# Varying a nanobody against a DUF1934 domain-containing protein

Target, a DUF1934 domain-containing protein from Clostridiaceae: MENKRLISVKTKQLIDGQEETIELISEGIYYKDNDVYIAEYDESEISGMEGTRTTLVIGRDSLNIIRRGTTTSDLRFKKGESHTAFYTTPYGALEITISTNQVNIEADEKGAKVYLEYKMHATGLDPIINKLELNIK

Starting nanobody, numbered sequentially rather than by an antibody scheme: EVQLVESGGGLVQPGRSLTLSCAASGFTFMSNLMGWYRQAPGKQRELVAAIVGGSTTYADSVKGRFTISRDNAKNSIYLQMNSLRPEDTALYYCARVYLSVIAIELDVWGQGTQVTVSS

None of these binders was made or assayed, and all structures and outcomes are computed predictions.

## Ile104→His

In the binder's CDR3, Ile104 lay against target Met49, Tyr87 and Thr89 and shared a backbone hydrogen bond with target Ser47. Put simply, histidine was predicted to leave binding about as tight as before, so the starting design remained the incumbent.

His104 kept the Met49 and Tyr87 contacts but lost the other two. The pose shifted, bringing binder Ser31 to target Glu20 and binder Ser55 to target Leu125, which may have compensated.

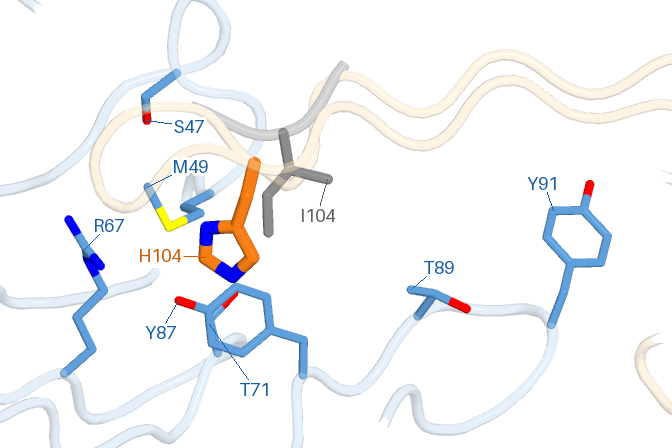
Ile104→His, with the old side chain gray, the new one orange and target residues blue, including Ser47, Met49, Tyr87 and Thr89. Only one of the repeated predictions is pictured each time, with dashes for its possible hydrogen bonds; the text counts only contacts that most of the models share.

## Gly53→Ser

Gly53, in CDR2, only grazed target Thr123 and Leu125. The serine variant's predicted binding was on par with the incumbent's, and it was set aside. Ser53 merely brushed Thr123, apparently too peripheral for its hydroxyl to matter.

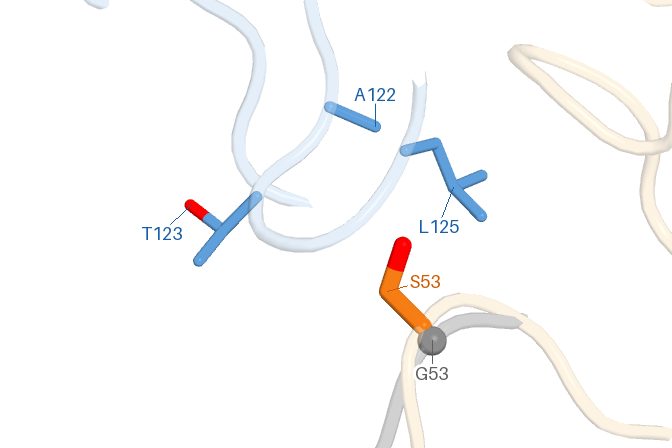
Gly53→Ser near target Ala122, Thr123 and Leu125, with the old binder superimposed on the new pose.

## Asn32→Tyr

Asn32, in CDR1, had no consistent partner on the target. With tyrosine there, affinity was estimated to be far higher, and this variant became the incumbent.

Tyr32 rested against target Ile15 and hydrogen-bonded to target Glu20, while binder Ile102 gained contact with target Lys10. Tyrosine probably suited this spot because its long side chain offered both a ring for the hydrophobic neighbor and a hydroxyl for the acidic one.

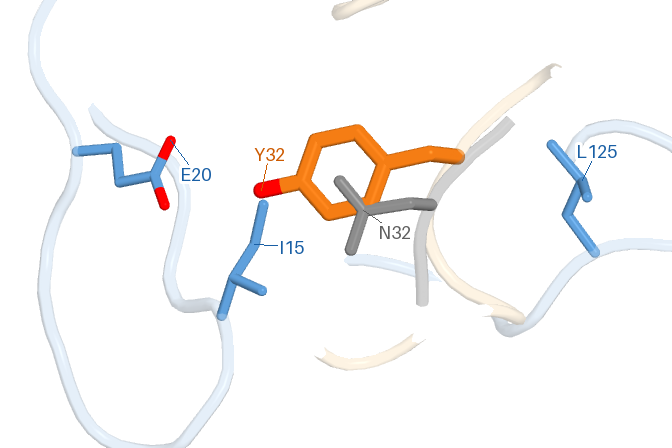
Asn32→Tyr with target Ile15, Glu20 and Leu125.

## Leu99→Val

Leu99, in CDR3, touched target Tyr87 and Leu94 and made a backbone hydrogen bond to target Gln13. Modelling suggested that valine had little effect on recognition, and leucine stayed.

Val99 preserved all these interactions, so a shorter hydrophobic side chain seemed sufficient. Binder Tyr32 lost its bond to target Glu20 at no evident cost, hinting that its ring mattered more than its hydroxyl.

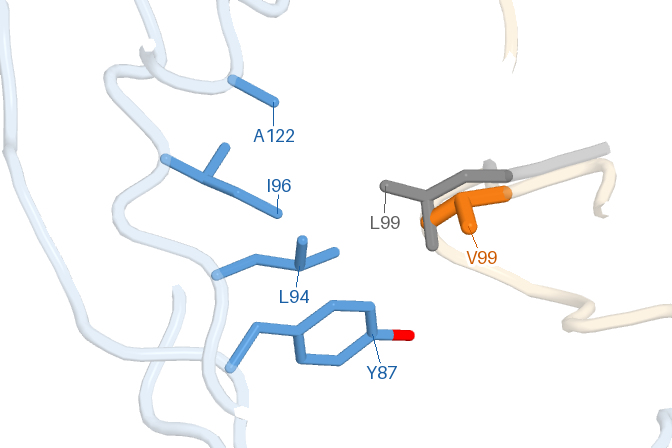
Leu99→Val with target Tyr87, Leu94, Ile96 and Ala122.

## Tyr98→Arg

Tyr98, in CDR3, leaned on target Gln13 and Ile22 and hydrogen-bonded to the former. Arginine made the modelled binder hold the target more tightly, and it joined Tyr32 in the incumbent.

Arg98 stayed against Gln13 and formed a salt bridge with target Glu20, while binder Tyr32 gave up its bond to that residue. The charge pairing plausibly helped, although other contacts changed too: binder Thr57 met target Tyr91, and binder Ile104 left target Tyr87.

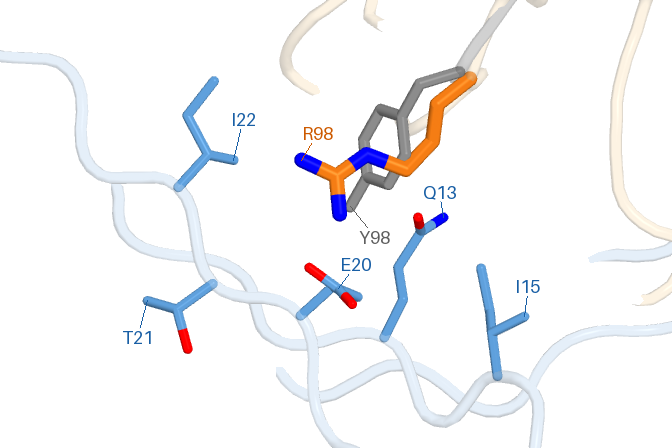
Tyr98→Arg with target Gln13, Ile15, Glu20 and Ile22.

## Glu105→Arg

Glu105, in CDR3, made only glancing contact with target Ile22. Reversing its charge with arginine left predicted binding level with the incumbent's, and the replacement was dropped.

Arg105 hydrogen-bonded to the backbone of target Ile46, and binder Arg98 gained a bond to target Gln13. Such bonds may only have repaid the cost of taking polar groups out of water.

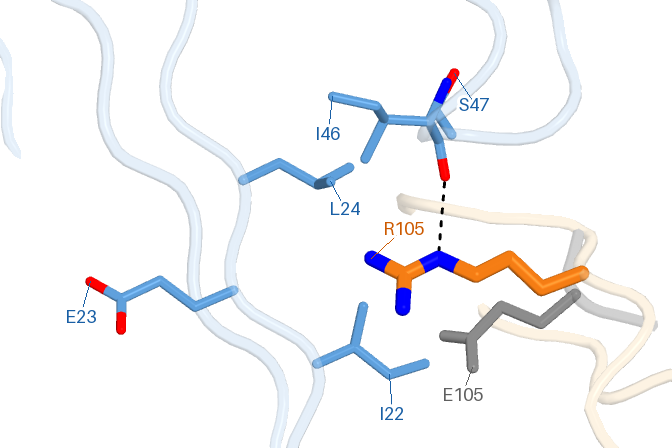
Glu105→Arg with target Ile22, Ile46 and Ser47.

## Ile102→Ser

Ile102, in CDR3, covered target Val9, Thr11, Ile22 and Leu24. The serine variant's affinity was estimated to be close to that of the incumbent, which was retained.

Ser102 exchanged that packing for a hydrogen bond to Thr11, and binder Asp107 came near the like-charged target Glu20. The isoleucine seemingly contributed less than its contacts implied.

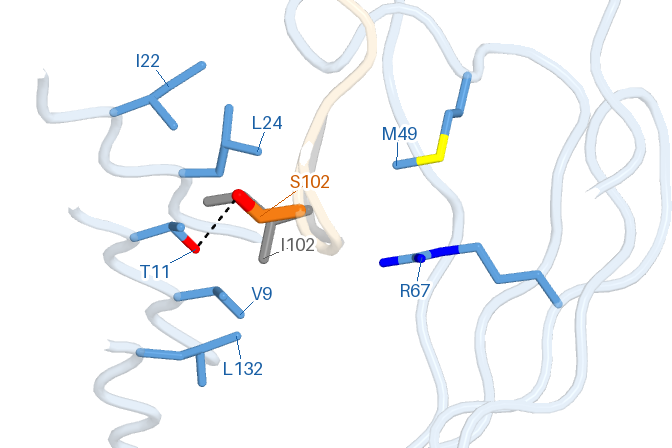
Ile102→Ser with target Val9, Thr11, Ile22 and Leu24.

## Tyr32→Asp

In the incumbent's CDR1, Tyr32 still lay against target Ile15. Our model suggested that aspartate severely hindered recognition, so tyrosine was kept.

Asp32 only skimmed target Leu125. Binder Thr28, Met30 and Leu33 also lost interactions with target Asp16, Asp126 and Leu125, respectively. Like the original asparagine, aspartate was probably too short and polar to cover Ile15, and its charge may have been unwelcome among the target's acidic residues.

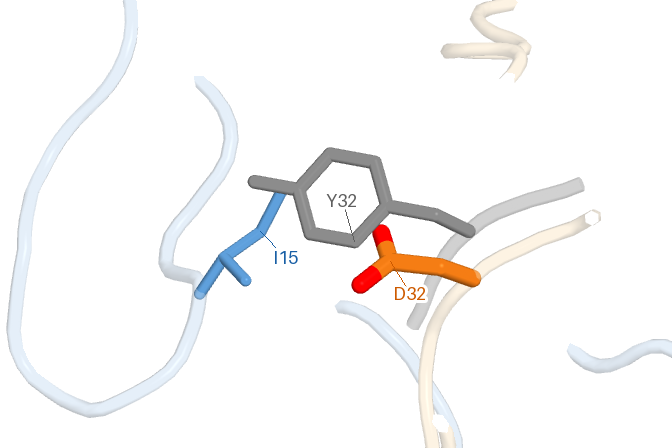
Tyr32→Asp with target Ile15.

## Leu106→Pro

Leu106, late in CDR3, sat against target Tyr91. In short, proline was predicted to tighten binding, and it was carried forward with Tyr32 and Arg98.

Pro106 itself scarcely reached Tyr91, so direct contact did not explain the gain. Among several rearrangements, binder Leu33 met Tyr91 as binder Tyr37 stopped packing there, and binder Tyr32 and Ile104 regained target Glu20 and Tyr87, respectively. Proline restricts the backbone and may have favored a better-fitting loop shape.

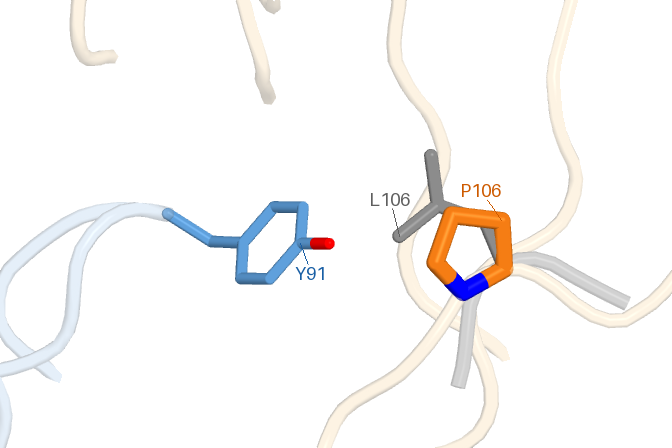
Leu106→Pro with target Tyr91.

## Ile104→Trp

Binder Ile104 now contacted target Tyr87, Thr89 and Tyr91, still with its backbone bond to target Ser47. The tryptophan variant was computed to bind more loosely than the incumbent and was discarded.

Trp104 kept all of these and added target Leu94 and Ile96. However, binder Leu99 lost Leu94, and binder Ser31 and Leu33 lost target Ile15 and Leu125. Since the smaller histidine had been tolerated earlier, the likely problem was bulk that displaced neighboring contacts.

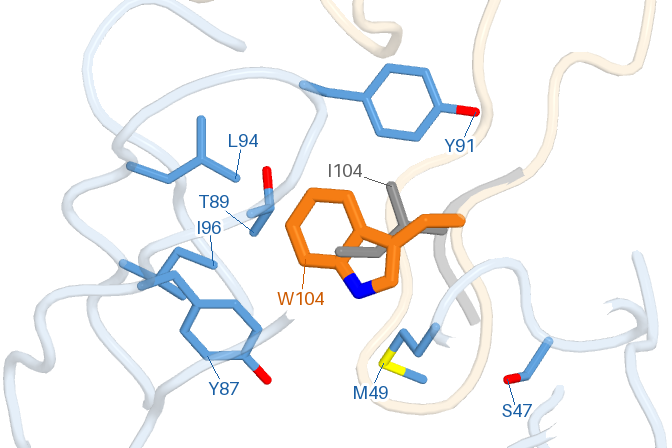
Ile104→Trp with target Ser47, Tyr87, Thr89, Tyr91, Leu94 and Ile96.

## Ile102→Gly

Glycine removed the side chain that binder Ile102 had laid across target Val9, Thr11, Ile22 and Leu24. Estimated affinity remained near the incumbent's, and isoleucine stayed.

Gly102 made only faint contacts, while binder Leu99 gained target Tyr87 and binder Val101 gained target Leu132. The surrounding loop may have settled enough to offset the loss.

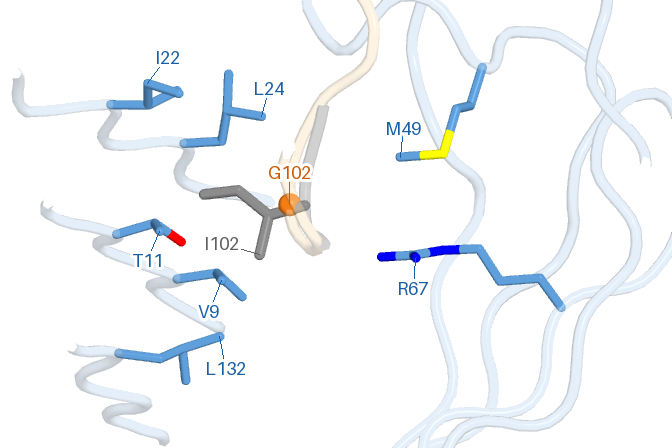
Ile102→Gly with target Val9, Thr11, Ile22, Leu24 and Leu132.

## Met30→His

Met30, in CDR1, nestled against target Asp126, and their backbones shared a hydrogen bond. Modelling indicated that histidine impaired recognition, so the incumbent stood.

His30 retained the bond but not the packing, and binder Ser31 lost target Ile15. A rigid, polar ring presumably followed this surface less well than flexible methionine.

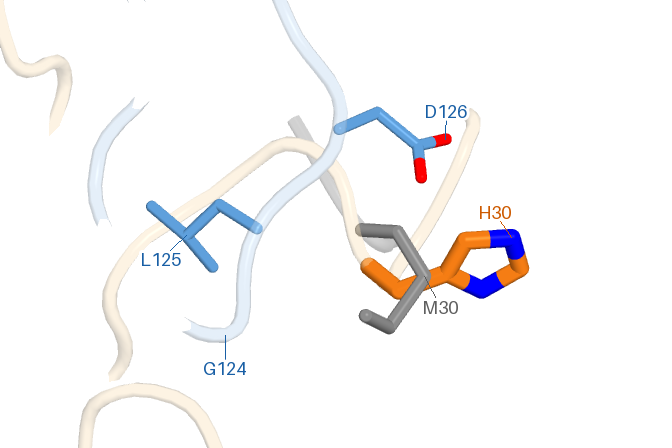
Met30→His with target Gly124, Leu125 and Asp126.

## Ile102→Ser, revisited

Serine again replaced binder Ile102 over target Val9, Thr11, Ile22 and Leu24, this time with binder Pro106 present. The variant was predicted to stick about as well as the incumbent and was not adopted.

Ser102 once more hydrogen-bonded to Thr11. Binder Leu99 picked up target Tyr87, while binder Ser31 released target Ile15. Together with the glycine result, this suggested that the position needed neither bulk nor a hydrogen bond.

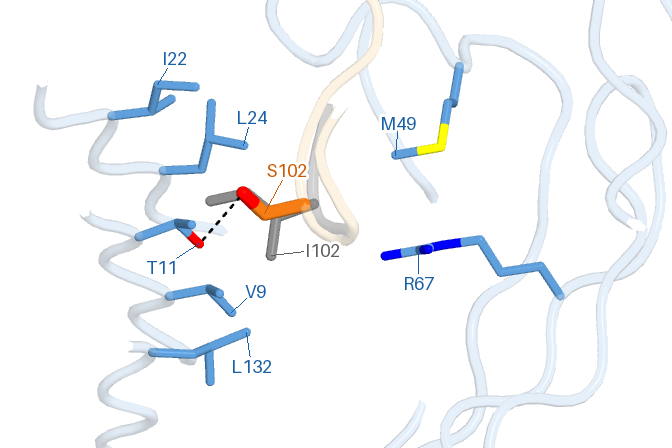
Ile102→Ser among target Val9, Thr11, Ile22 and Leu24.

## Thr57→Asn

Thr57, in CDR2, rested on target Tyr91 and Gly92. With asparagine, expected binding was comparable to the incumbent's, and threonine was retained.

Asn57 kept Tyr91 and traded the Gly92 contact for a hydrogen bond to the backbone of target Pro90, apparently an even exchange.

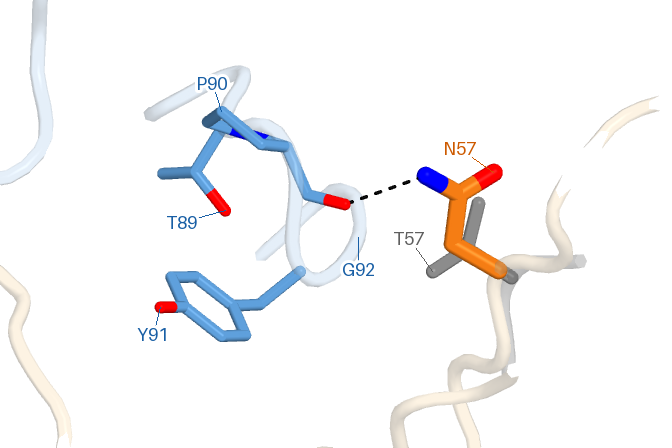
Thr57→Asn with target Pro90, Tyr91 and Gly92.

## Ser100→Ile

Ser100, in CDR3, lightly touched target Gln13, Ile22, Tyr87 and Met120. The isoleucine variant's affinity was estimated to be far below the incumbent's, and it was rejected.

Ile100 pressed against Gln13 and Ile22, but all of the accompanying losses fell in other loops: binder Tyr32 lost its bond to target Glu20, and binder Leu33 and Val52 lost target Tyr91 and Leu125. The larger, branched side chain may have wedged the surfaces apart.

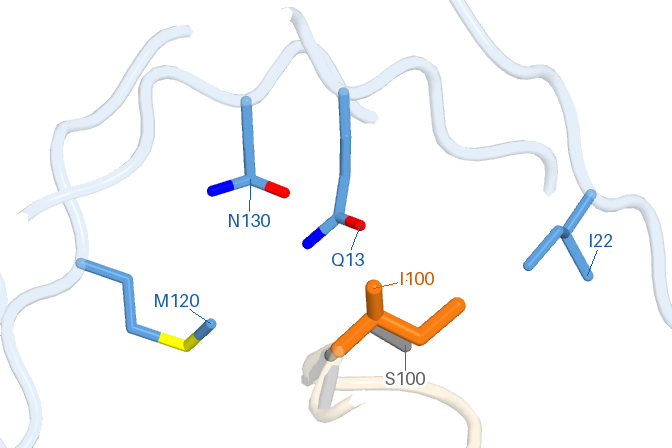
Ser100→Ile with target Gln13, Ile22, Met120 and Asn130.

## Asn32→Tyr + Tyr98→Arg + Leu106→Pro

The best design overall carried these three replacements and was predicted to bind far better than the starting nanobody.

Final sequence: EVQLVESGGGLVQPGRSLTLSCAASGFTFMSYLMGWYRQAPGKQRELVAAIVGGSTTYADSVKGRFTISRDNAKNSIYLQMNSLRPEDTALYYCARVRLSVIAIEPDVWGQGTQVTVSS

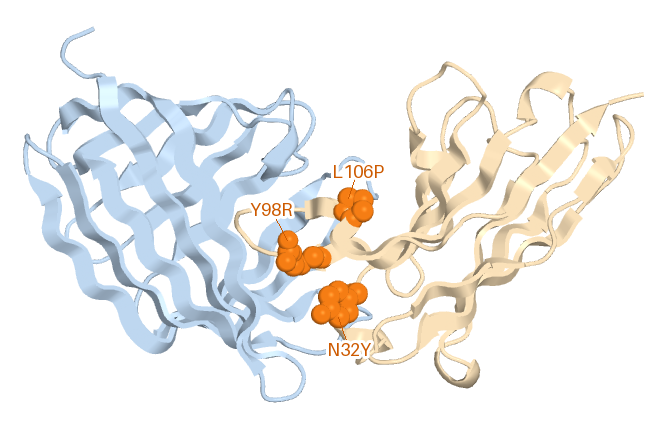
The final complex, with the target pale blue, the binder pale orange and the side chains that differ from the start as orange spheres.

## What this target wants from a binder

The predictions favored a CDR3 held by backbone hydrogen bonds, from binder Leu99, Val101 and Ile104 to target Gln13, Arg67 and Ser47, respectively. Their hydrophobic side chains added packing, with Val101 against target Leu75, Phe77 and Tyr118. Binder Leu33, Tyr37, Leu47, Ala50 and Val97 gathered around target Tyr91, although these, like Val101, were never varied.

Among the binder positions explored, the predictions preferred tyrosine at 32, against target Ile15, and methionine at 30, against target Asp126. They also favored proline at 106, perhaps for loop shape, and arginine at 98. That arginine lay against target Ile22 in the final model, so its earlier salt bridge remained an uncertain explanation.

Binder positions 53, 57, 99, 102 and 105 tolerated the replacements tried without benefiting. The choices to avoid were aspartate at 32, histidine at 30, and the bulk of isoleucine at 100 or tryptophan at 104, where extra local packing came with lost contacts elsewhere and weaker predicted binding.